Redesigning a minibinder against bacterial arsenate reductase

The target, a bacterial arsenate reductase: MYGIRNCDSVRKARKLLDESKVDYTFHDYKKDGADENALNEACERFGWESVLNKRGTTWRKLDDETKAGVSDQASAIALMMQETSLIKRPLITGGKQLMLGFDAALWGEIMEKGEL

The starting binder, 66 residues long: SFYERLLRKVKRRGPTRRERDLILIIRQLQIILEDDNPGDREAARRIRRRARELERELEREYRRSQ

Modelled complex:
């Protein structure tokens, strides 16, 4: 699981995995930076616009030139590698399912089926 | 809709692993569009386009597994 430890969505996801006793490794972006291979996998499957978090203050504070420079997967990944707060979180790789973000109803359904 | 009918057919027969993967990604994209309501209309349009591409891939996978 990739994310930021103090994010509400990440806390909820970790609590659910811990309660269900699912084995996982937590990769803290603040500690270890981003994982380019994981970002490539997420962007290939979900599209880079789904992975790039434009809702936060980090995106809003970027100048217009920087924002305009994000036009494809490669440029989006390059920016997310520099500004890990732009990466939608949590990101789950290496398990049975590729997961992006947290939704309580979806995650509850998946855990009941043992598919995470 | 076309996707909803396709999804019912896939679930009735029992989805393959590839079909389950596609359904899960499509569902997550739909959740992102609903909850995130991106302030950028172009981003929302591209996310919807990605979802439609995966829906068409699900149809192709379903036909191969007939």
């Amino acid at each position: 699981m990739y994310g930021i430890r103090n994010c509400d969505s990440v806390r909820k996801a970790r609590k659910l995995l811990d309660e269900s006793k699912v084995d996982y490794t937590f990769h803290d972006y603040k500690k270890d930076g981003a994982d380019e291979n994981a970002l490539n996998e997420a962007c290939e499957r979900f599209g880079w616009e789904s992975v790039l978090n434009k809702r936060g203050t980090t995106w809003r504070k970027l100048d217009d030139e920087t924002k305009a420079g994000v036009s494809d997967q490669a440029s989006a990944i390059a920016l997310m590698m520099q500004e890990t707060s732009l990466i939608k979180r949590p990101l789950i790789t290496g398990g049975k399912q590729l997961m992006l973000g947290f939704d309580a109803a979806l995650w509850g359904e998946i855990m009941e089926k043992g598919e995470l | 809709s076309f996707y909803e009918r396709l999804l019912r057919k896939v679930k009735r027969r029992g989805p393959t692993r590839r079909e389950r993967d596609l359904i899960l990604i499509i569902r997550q994209l739909q959740i992102i569009l609903e909850d995130d309501n991106p302030g950028d209309r172009e981003a929302a349009r591209r996310i919807r386009r990605r979802a439609r591409e995966l829906e068409r891939e699900l149809e192709r996978e379903y036909r191969r597994s007939q």

The binder reaches the target mainly through its second and third helices. Helix 2 lies across a greasy patch made of target F46, M99, L106 and I110, bordered by the charged R55, K88, D103 and E109. Helix 3 runs beside target E44 through S50.

Nothing here is measured: the structures are computed, and each mutation's effect is inferred from how favorable the predicted interface looks. Every round mutates the incumbent, the best binder so far, and is judged against it.

1. Q: What happens with D21->E + R46->A + R50->W? A: Predicted affinity increases. On binder helix 3, W50 spreads its ring over target E44 through G47, keeping the arginine's hydrogen bond to the R45 backbone but losing the one to E44. Binder A46 still touches target E49, without the salt bridge, and binder E21 only grazes the target. The added burial may outweigh the losses, though no mutation is tested alone. This becomes the incumbent.

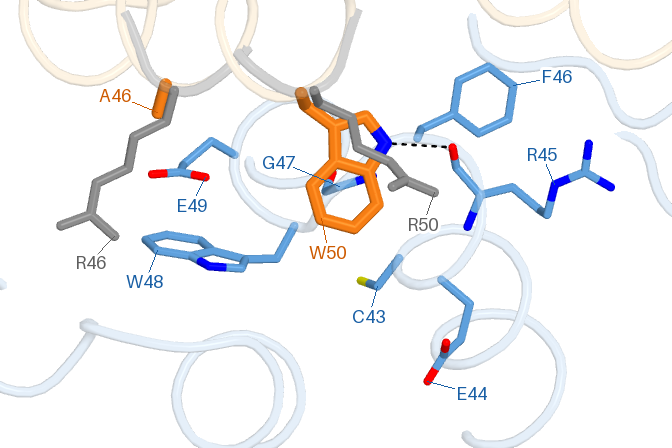
R50->W and R46->A beside target E44 through E49, with old side chains gray, new ones orange and target residues blue. Only one of the repeated predictions is pictured each time, with dashes for its possible hydrogen bonds; the text goes by what most predictions agree on, which may be fewer bonds.

2. Q: How does I31->G + N37->D + A44->Q fare? A: It is expected to hurt badly, and no reliable complex emerges. Binder I31 rests on target D103 and L106 in the incumbent, whereas N37 only brushes target R55 and A44 has no lasting contact. Glycine is the likeliest culprit, since it removes that packing and tends to loosen a helix.

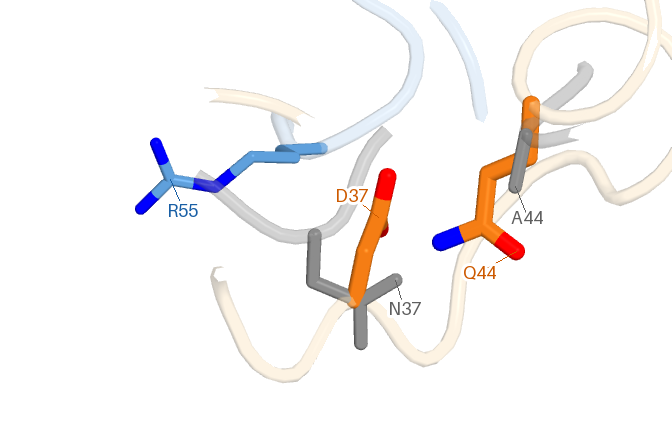
N37->D and A44->Q near target R55, overlaid on the earlier pose.

3. Q: What about L24->E + I25->V + I31->L, all on helix 2? A: Predicted binding is far weaker, with no trustworthy pose. Glutamate puts a charge where binder L24 nestles among target Q97, M99, L106 and I110, which is probably costly. The milder swaps could also disturb the fit of binder I25 against target R45 and F46, and of I31 against target L106.

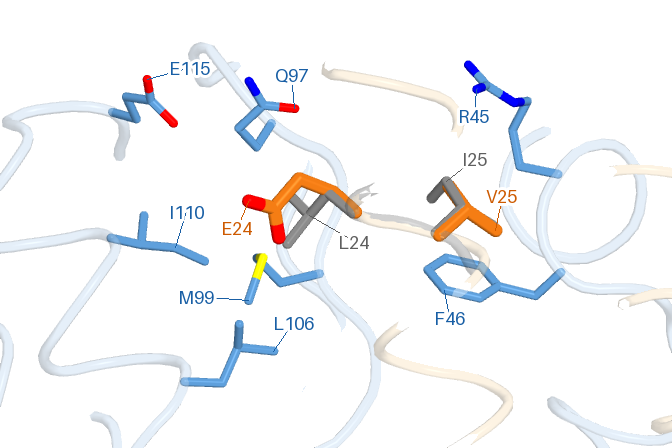
L24->E and I25->V with target F46, M99, L106 and I110, overlaid on the earlier pose.

4. Q: Where does L24->V + W50->R + L54->Y lead? A: The set is predicted to stabilize the complex. Binder Y54 hydrogen-bonds to the target R45 backbone, a bond leucine's side chain cannot make, while the restored R50 bonds to the target E44 backbone and lies on F46 and G47. Binder V24 keeps target Q97 and I110 but gives up M99 and L106, and binder R20 now reaches target K113 and E115. Credit cannot be divided, and all three mutations enter the new incumbent.

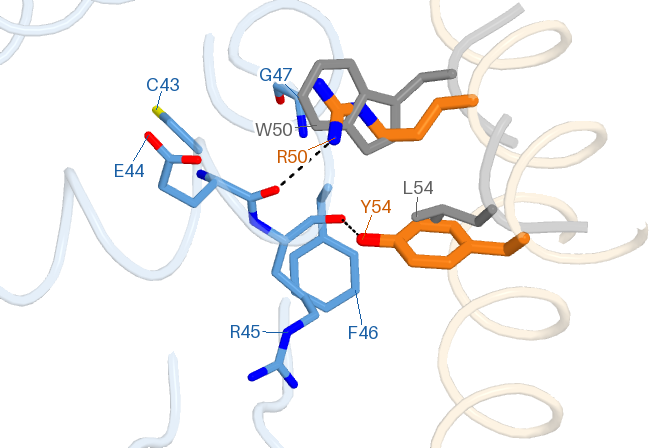
W50->R and L54->Y beside target C43 through G47.

5. Q: What is the effect of I31->T + D36->A + A46->H? A: Predicted affinity decreases. Binder T31 gains a hydrogen bond to target D103 but leaves L106, perhaps a poor trade for nonpolar packing. Binder A36 loses the salt bridge to target K88 and the backbone hydrogen bond to R55, while H46 touches target E49 as alanine does.

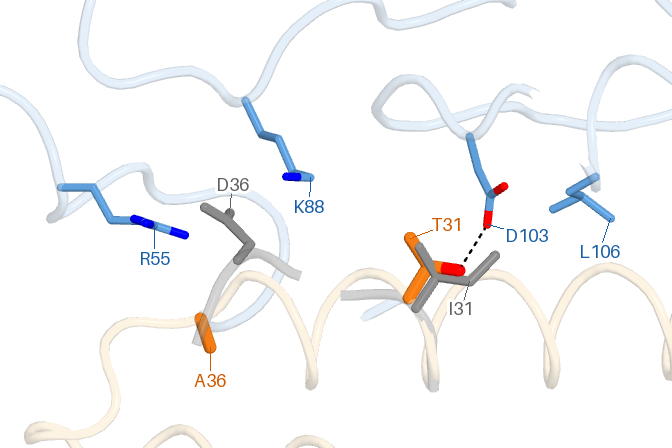
I31->T and D36->A with target R55, K88, D103 and L106.

6. Q: And P38->K + I47->L + R50->N? A: These are expected to hurt. The short binder N50 bonds to the backbone of target F46 instead of E44 and no longer lies across F46 and G47, so lost reach is a plausible cause. Binder L47 keeps its hold on target E49 and S50, and loop position 38 loses only a glancing touch on target R55.

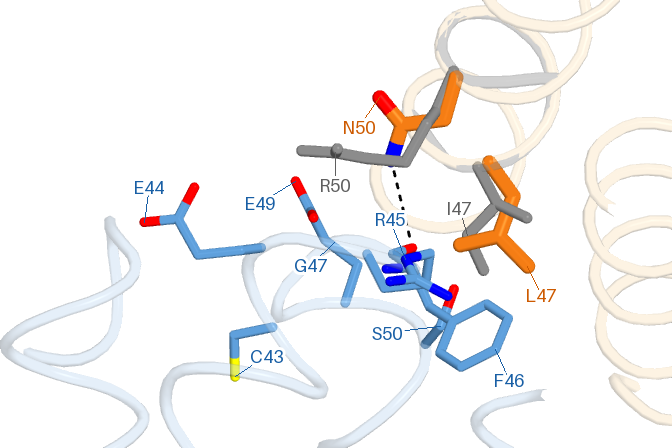
R50->N and I47->L along target E44 through S50.

7. Q: What comes of R27->H + D40->V + A43->L? A: The combination is predicted to be highly damaging, leaving no dependable pose. Binder R27 normally lies on target L106 and pairs with E109, while binder D40 pairs with target K54. Mostly neutral histidine and nonpolar valine are poor partners for those charges, and leucine may crowd the spot where binder A43 meets target E49.

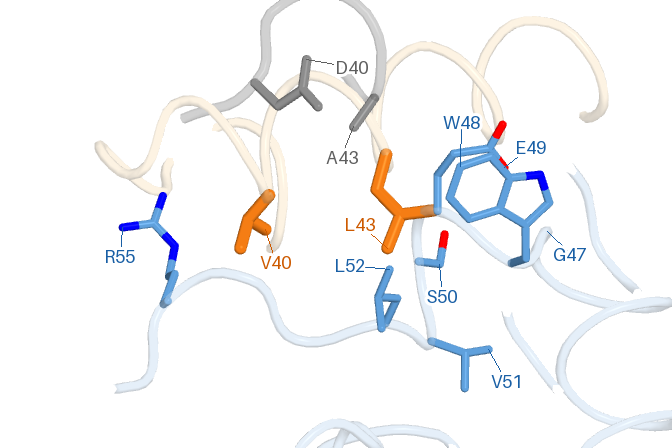
A43->L and D40->V near target E49, S50 and R55, overlaid on the earlier pose.

8. Q: How does the binder respond to V24->R + R27->K + Q28->P? A: Predicted affinity falls steeply, and the binder cannot be placed reliably. Binder Q28 sits among target F46, M99 and L106 and hydrogen-bonds to the backbone of L98 and L100. Proline cannot reproduce those bonds and may kink helix 2. Arginine at 24 also brings a charge up to target I110, so the conservative lysine at 27 cannot be judged.

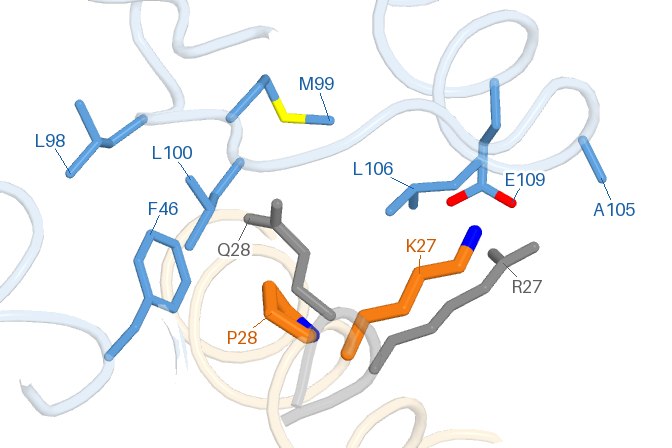
Q28->P and R27->K with target L98, L100, L106 and E109, overlaid on the earlier pose.

9. Q: What does V24->A + A43->F + R50->L do? A: It is predicted to destabilize the complex severely, and the pose becomes uncertain. Alanine offers target I110 less surface than valine, phenylalanine may be too bulky beside target E49, and leucine's side chain cannot hydrogen-bond to the target E44 backbone. Any of these could contribute.

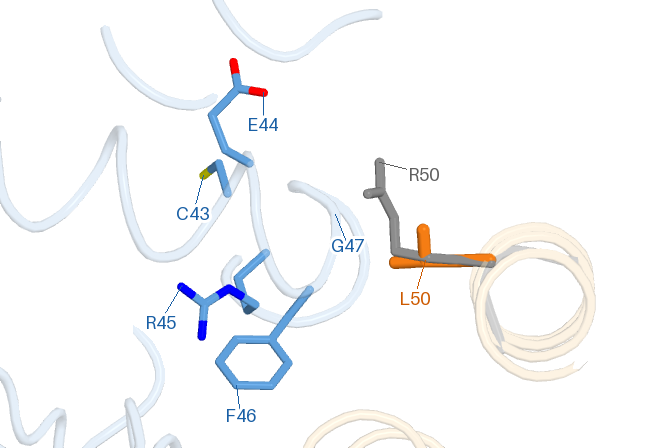
R50->L beside target E44 through G47, overlaid on the earlier pose.

10. Q: What follows from E21->N + P38->D + D40->N? A: The set is predicted to be tolerated, with essentially no change. Binder N21 trades the incumbent's salt bridge with target R45 for a hydrogen bond to Q97. In the binder's loop, N40 gives up the salt bridge with target K54, and D38 has no stable partner. Both ion pairs look dispensable, perhaps because water competes for them. The incumbent stays.

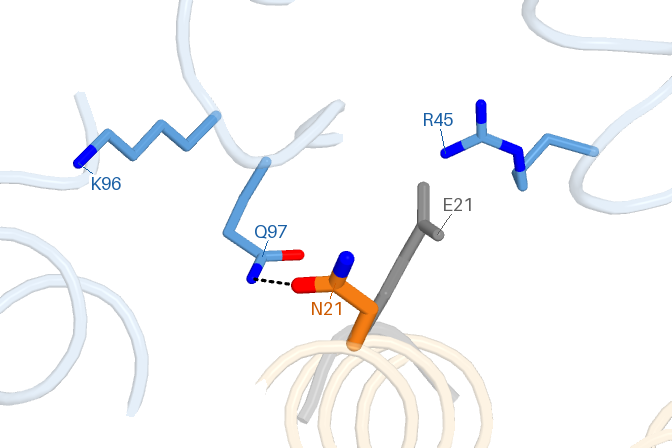
E21->N with target R45, K96 and Q97.

11. Q: How about E21->L + R27->N + A43->Q? A: Predicted binding is much weaker, without a credible pose. Round 10 suggests the charge at binder position 21 can be spared, which points toward the other mutations. Asparagine is short and neutral where binder R27 stretches over target L106 to E109, and glutamine adds bulk against target E49.

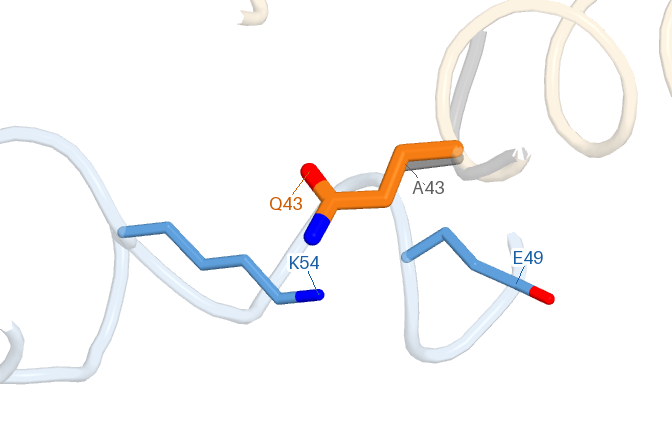
A43->Q near target E49 and K54, overlaid on the earlier pose.

12. Q: What results from the adjacent mutations R27->M + Q28->K + L29->M? A: They are expected to hurt greatly, and no clear binding mode remains. Methionine at 27 could cover target L106 but cannot pair with E109. Lysine at 28 would bury a charge and lacks the amide that suits the target L98 and L100 backbone. Position 29 stays nonpolar beside target F46, making it the mildest change.

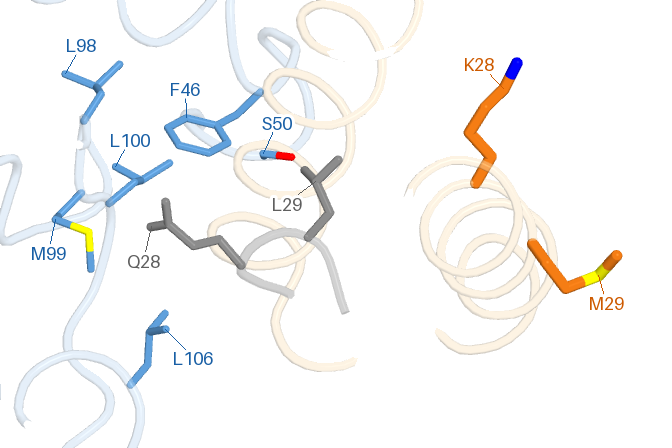
Q28->K and L29->M with target F46, L98 and L100, overlaid on the earlier pose.

13. Q: What do the aromatics in R27->F + Q28->Y + I32->W bring? A: A large drop in predicted affinity, with an unreliable pose. The rings replace binder R27's charge, Q28's amide and the compact I32, which sits against target S50 and K88. Crowding and lost polar pairing are both reasonable explanations.

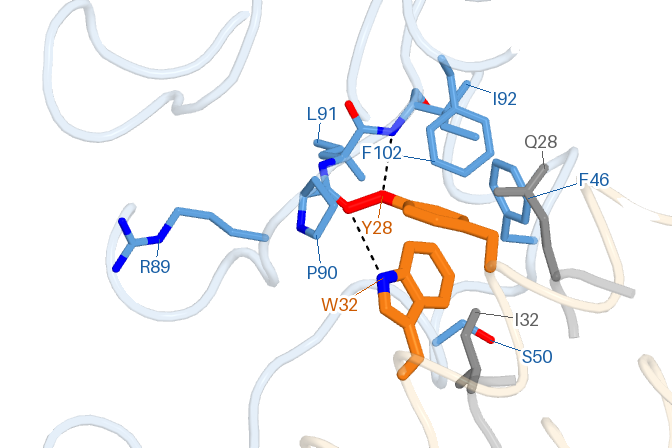
Q28->Y and I32->W with target F46, S50, P90 and F102.

14. Q: How does R27->E + D36->I + A46->V turn out? A: It is predicted to be very damaging, and the complex is poorly defined. Reversing binder position 27 sets a negative charge beside target E109, likely turning attraction into repulsion. Isoleucine at 36 also cannot pair with target K88, while valine at 46 is a modest enlargement beside target E49.

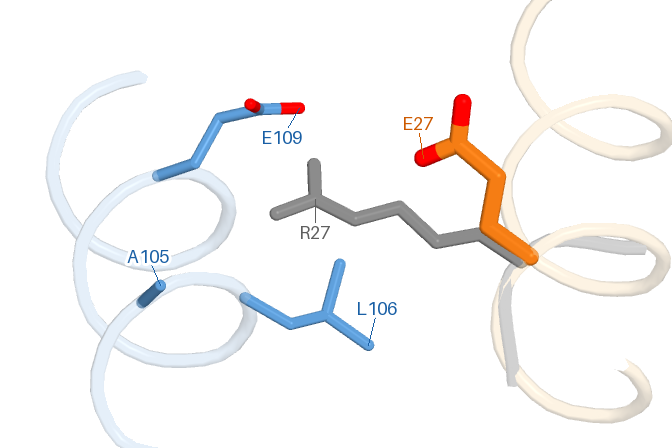
R27->E with target A105, L106 and E109, overlaid on the earlier pose.

15. Q: What happens under I31->T + D35->A + N37->S? A: Predicted binding is weaker. Alanine removes the like-charge encounter between binder D35 and target D103, but any relief is not enough. Binder S37 loses the backbone hydrogen bond to target R55, and T31 again loses target L106. Sharing that loss with round 5 makes threonine the leading suspect, although binder R20 also leaves target K113 in both.

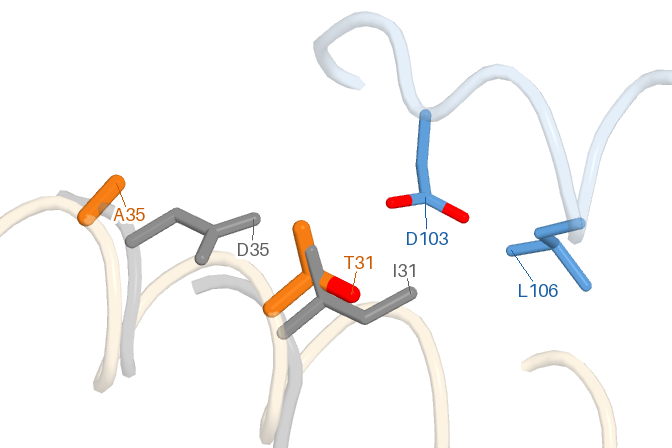
I31->T and D35->A with target D103 and L106.

16. Q: And R27->M + L29->V + R50->L? A: The trio is predicted to destabilize the complex sharply, and no pose is convincing. Losing both binder arginines removes the side chains that bond to target E109 and the E44 backbone. Valine at 29 may also fall short of target F46, which leucine reaches.

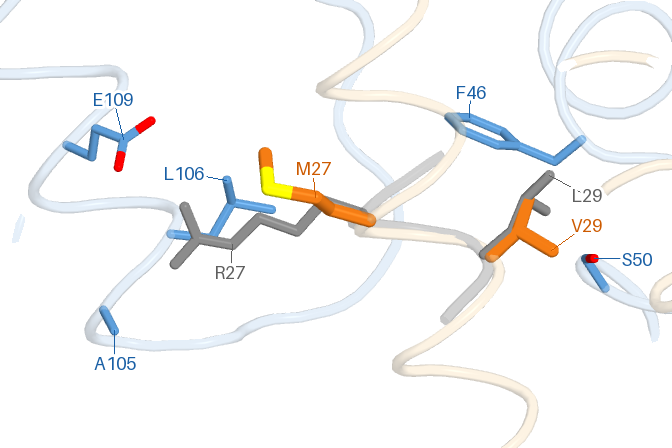
R27->M and L29->V with target F46, L106 and E109, overlaid on the earlier pose.

17. Q: What is the result of Y3->F + D36->T + N37->D? A: Predicted affinity is about unchanged, so the incumbent stands. Position 3, on binder helix 1, has no regular target contact either way. Positions 36 and 37 let go of target K88 and R55, though binder D35 picks up a backbone bond to R55, and binder R20 leaves target K113 and E115. These contacts seem optional, which strengthens the case against the position 31 mutations in rounds 2, 5 and 15.

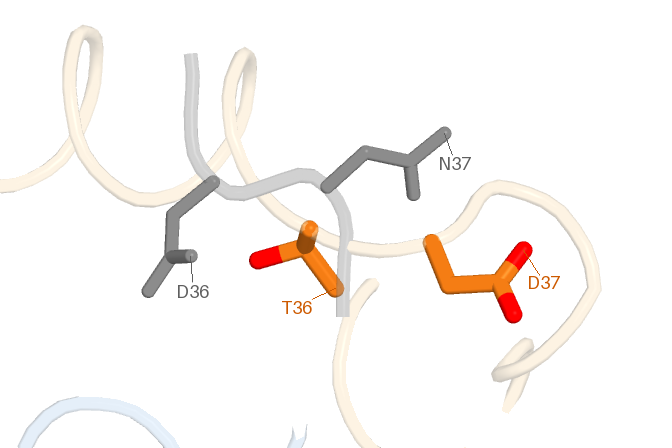
D36->T and N37->D, with the old binder overlaid on the new pose and no target residue close enough to draw.

18. Q: How does I32->D + D40->E + R50->Y perform? A: It is expected to hurt a great deal, with no settled pose. Aspartate might seem a match for target K88, but it removes binder I32's nonpolar packing there and on target S50. Glutamate at 40 keeps the charge facing target K54. Tyrosine at 50 is hard to blame on bulk, since tryptophan fits in round 1, so position 32 is the likelier problem.

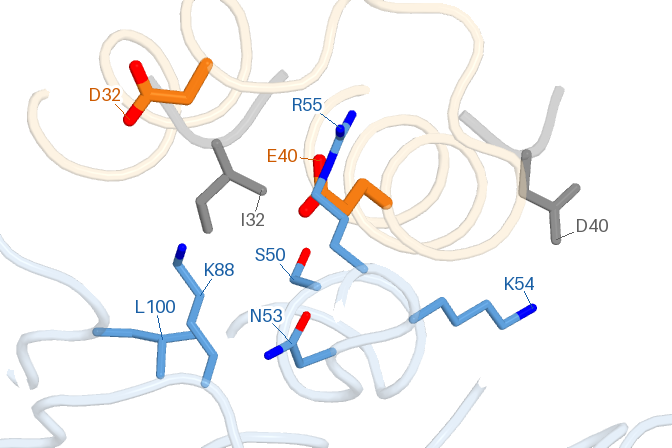
I32->D and D40->E with target S50, K54 and K88, overlaid on the earlier pose.

19. Q: What about R27->M + D36->S + N37->H? A: Predicted binding is far weaker, and the binder's placement is doubtful. Positions 36 and 37, which face target R55 and K88, accept other residues in round 17. That points to the loss of binder R27 and its salt bridge with target E109, although these particular serine and histidine swaps are not tested separately.

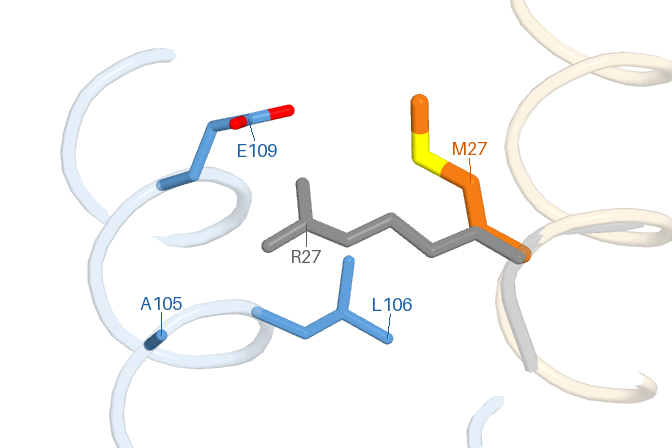
R27->M with target A105, L106 and E109, overlaid on the earlier pose.

The best design overall comes from round 4: SFYERLLRKVKRRGPTRRERELIVIIRQLQIILEDDNPGDREAARAIRRRAREYERELEREYRRSQ

It carries D21->E + L24->V + R46->A + L54->Y relative to the start, with position 50 back to arginine. Its predicted binding is far stronger than the starting binder's, and its modelled interface is confident.

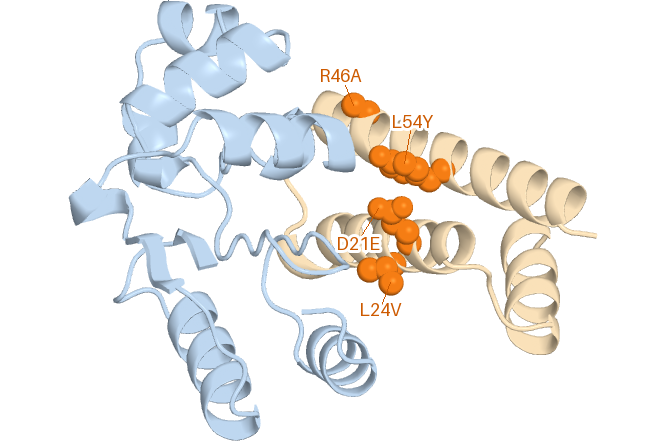
The final complex, with the target pale blue, the binder pale orange and side chains that differ from the start as orange spheres.

So what does this target want? With mutations always arriving in groups, the answer is an inference, but the predictions favor a conserved core on binder helix 2. Arginine at 27 spans target L106 and E109, and every variant replacing it fares much worse. Glutamine at 28 suits the target L98 and L100 backbone, though it is only ever changed alongside R27. Around them, the predictions favor aliphatic side chains: valine or leucine at 24 by target I110, I25 and L29 on target F46, I31 on target L106, and I32 against target S50 and K88.

On binder helix 3, they favor a small alanine at 43 beside target E49, and hydrogen-bond donors that reach the backbone of target E44 and R45: arginine or tryptophan at 50, and tyrosine at 54 alongside the arginine. The salt bridges from binder positions 21, 36, 40 and 46 appear negotiable. The changes to avoid are new charges at 24, 28 or 32, glycine or proline within helix 2, threonine at 31, bulk at 43 and, above all, the loss of R27.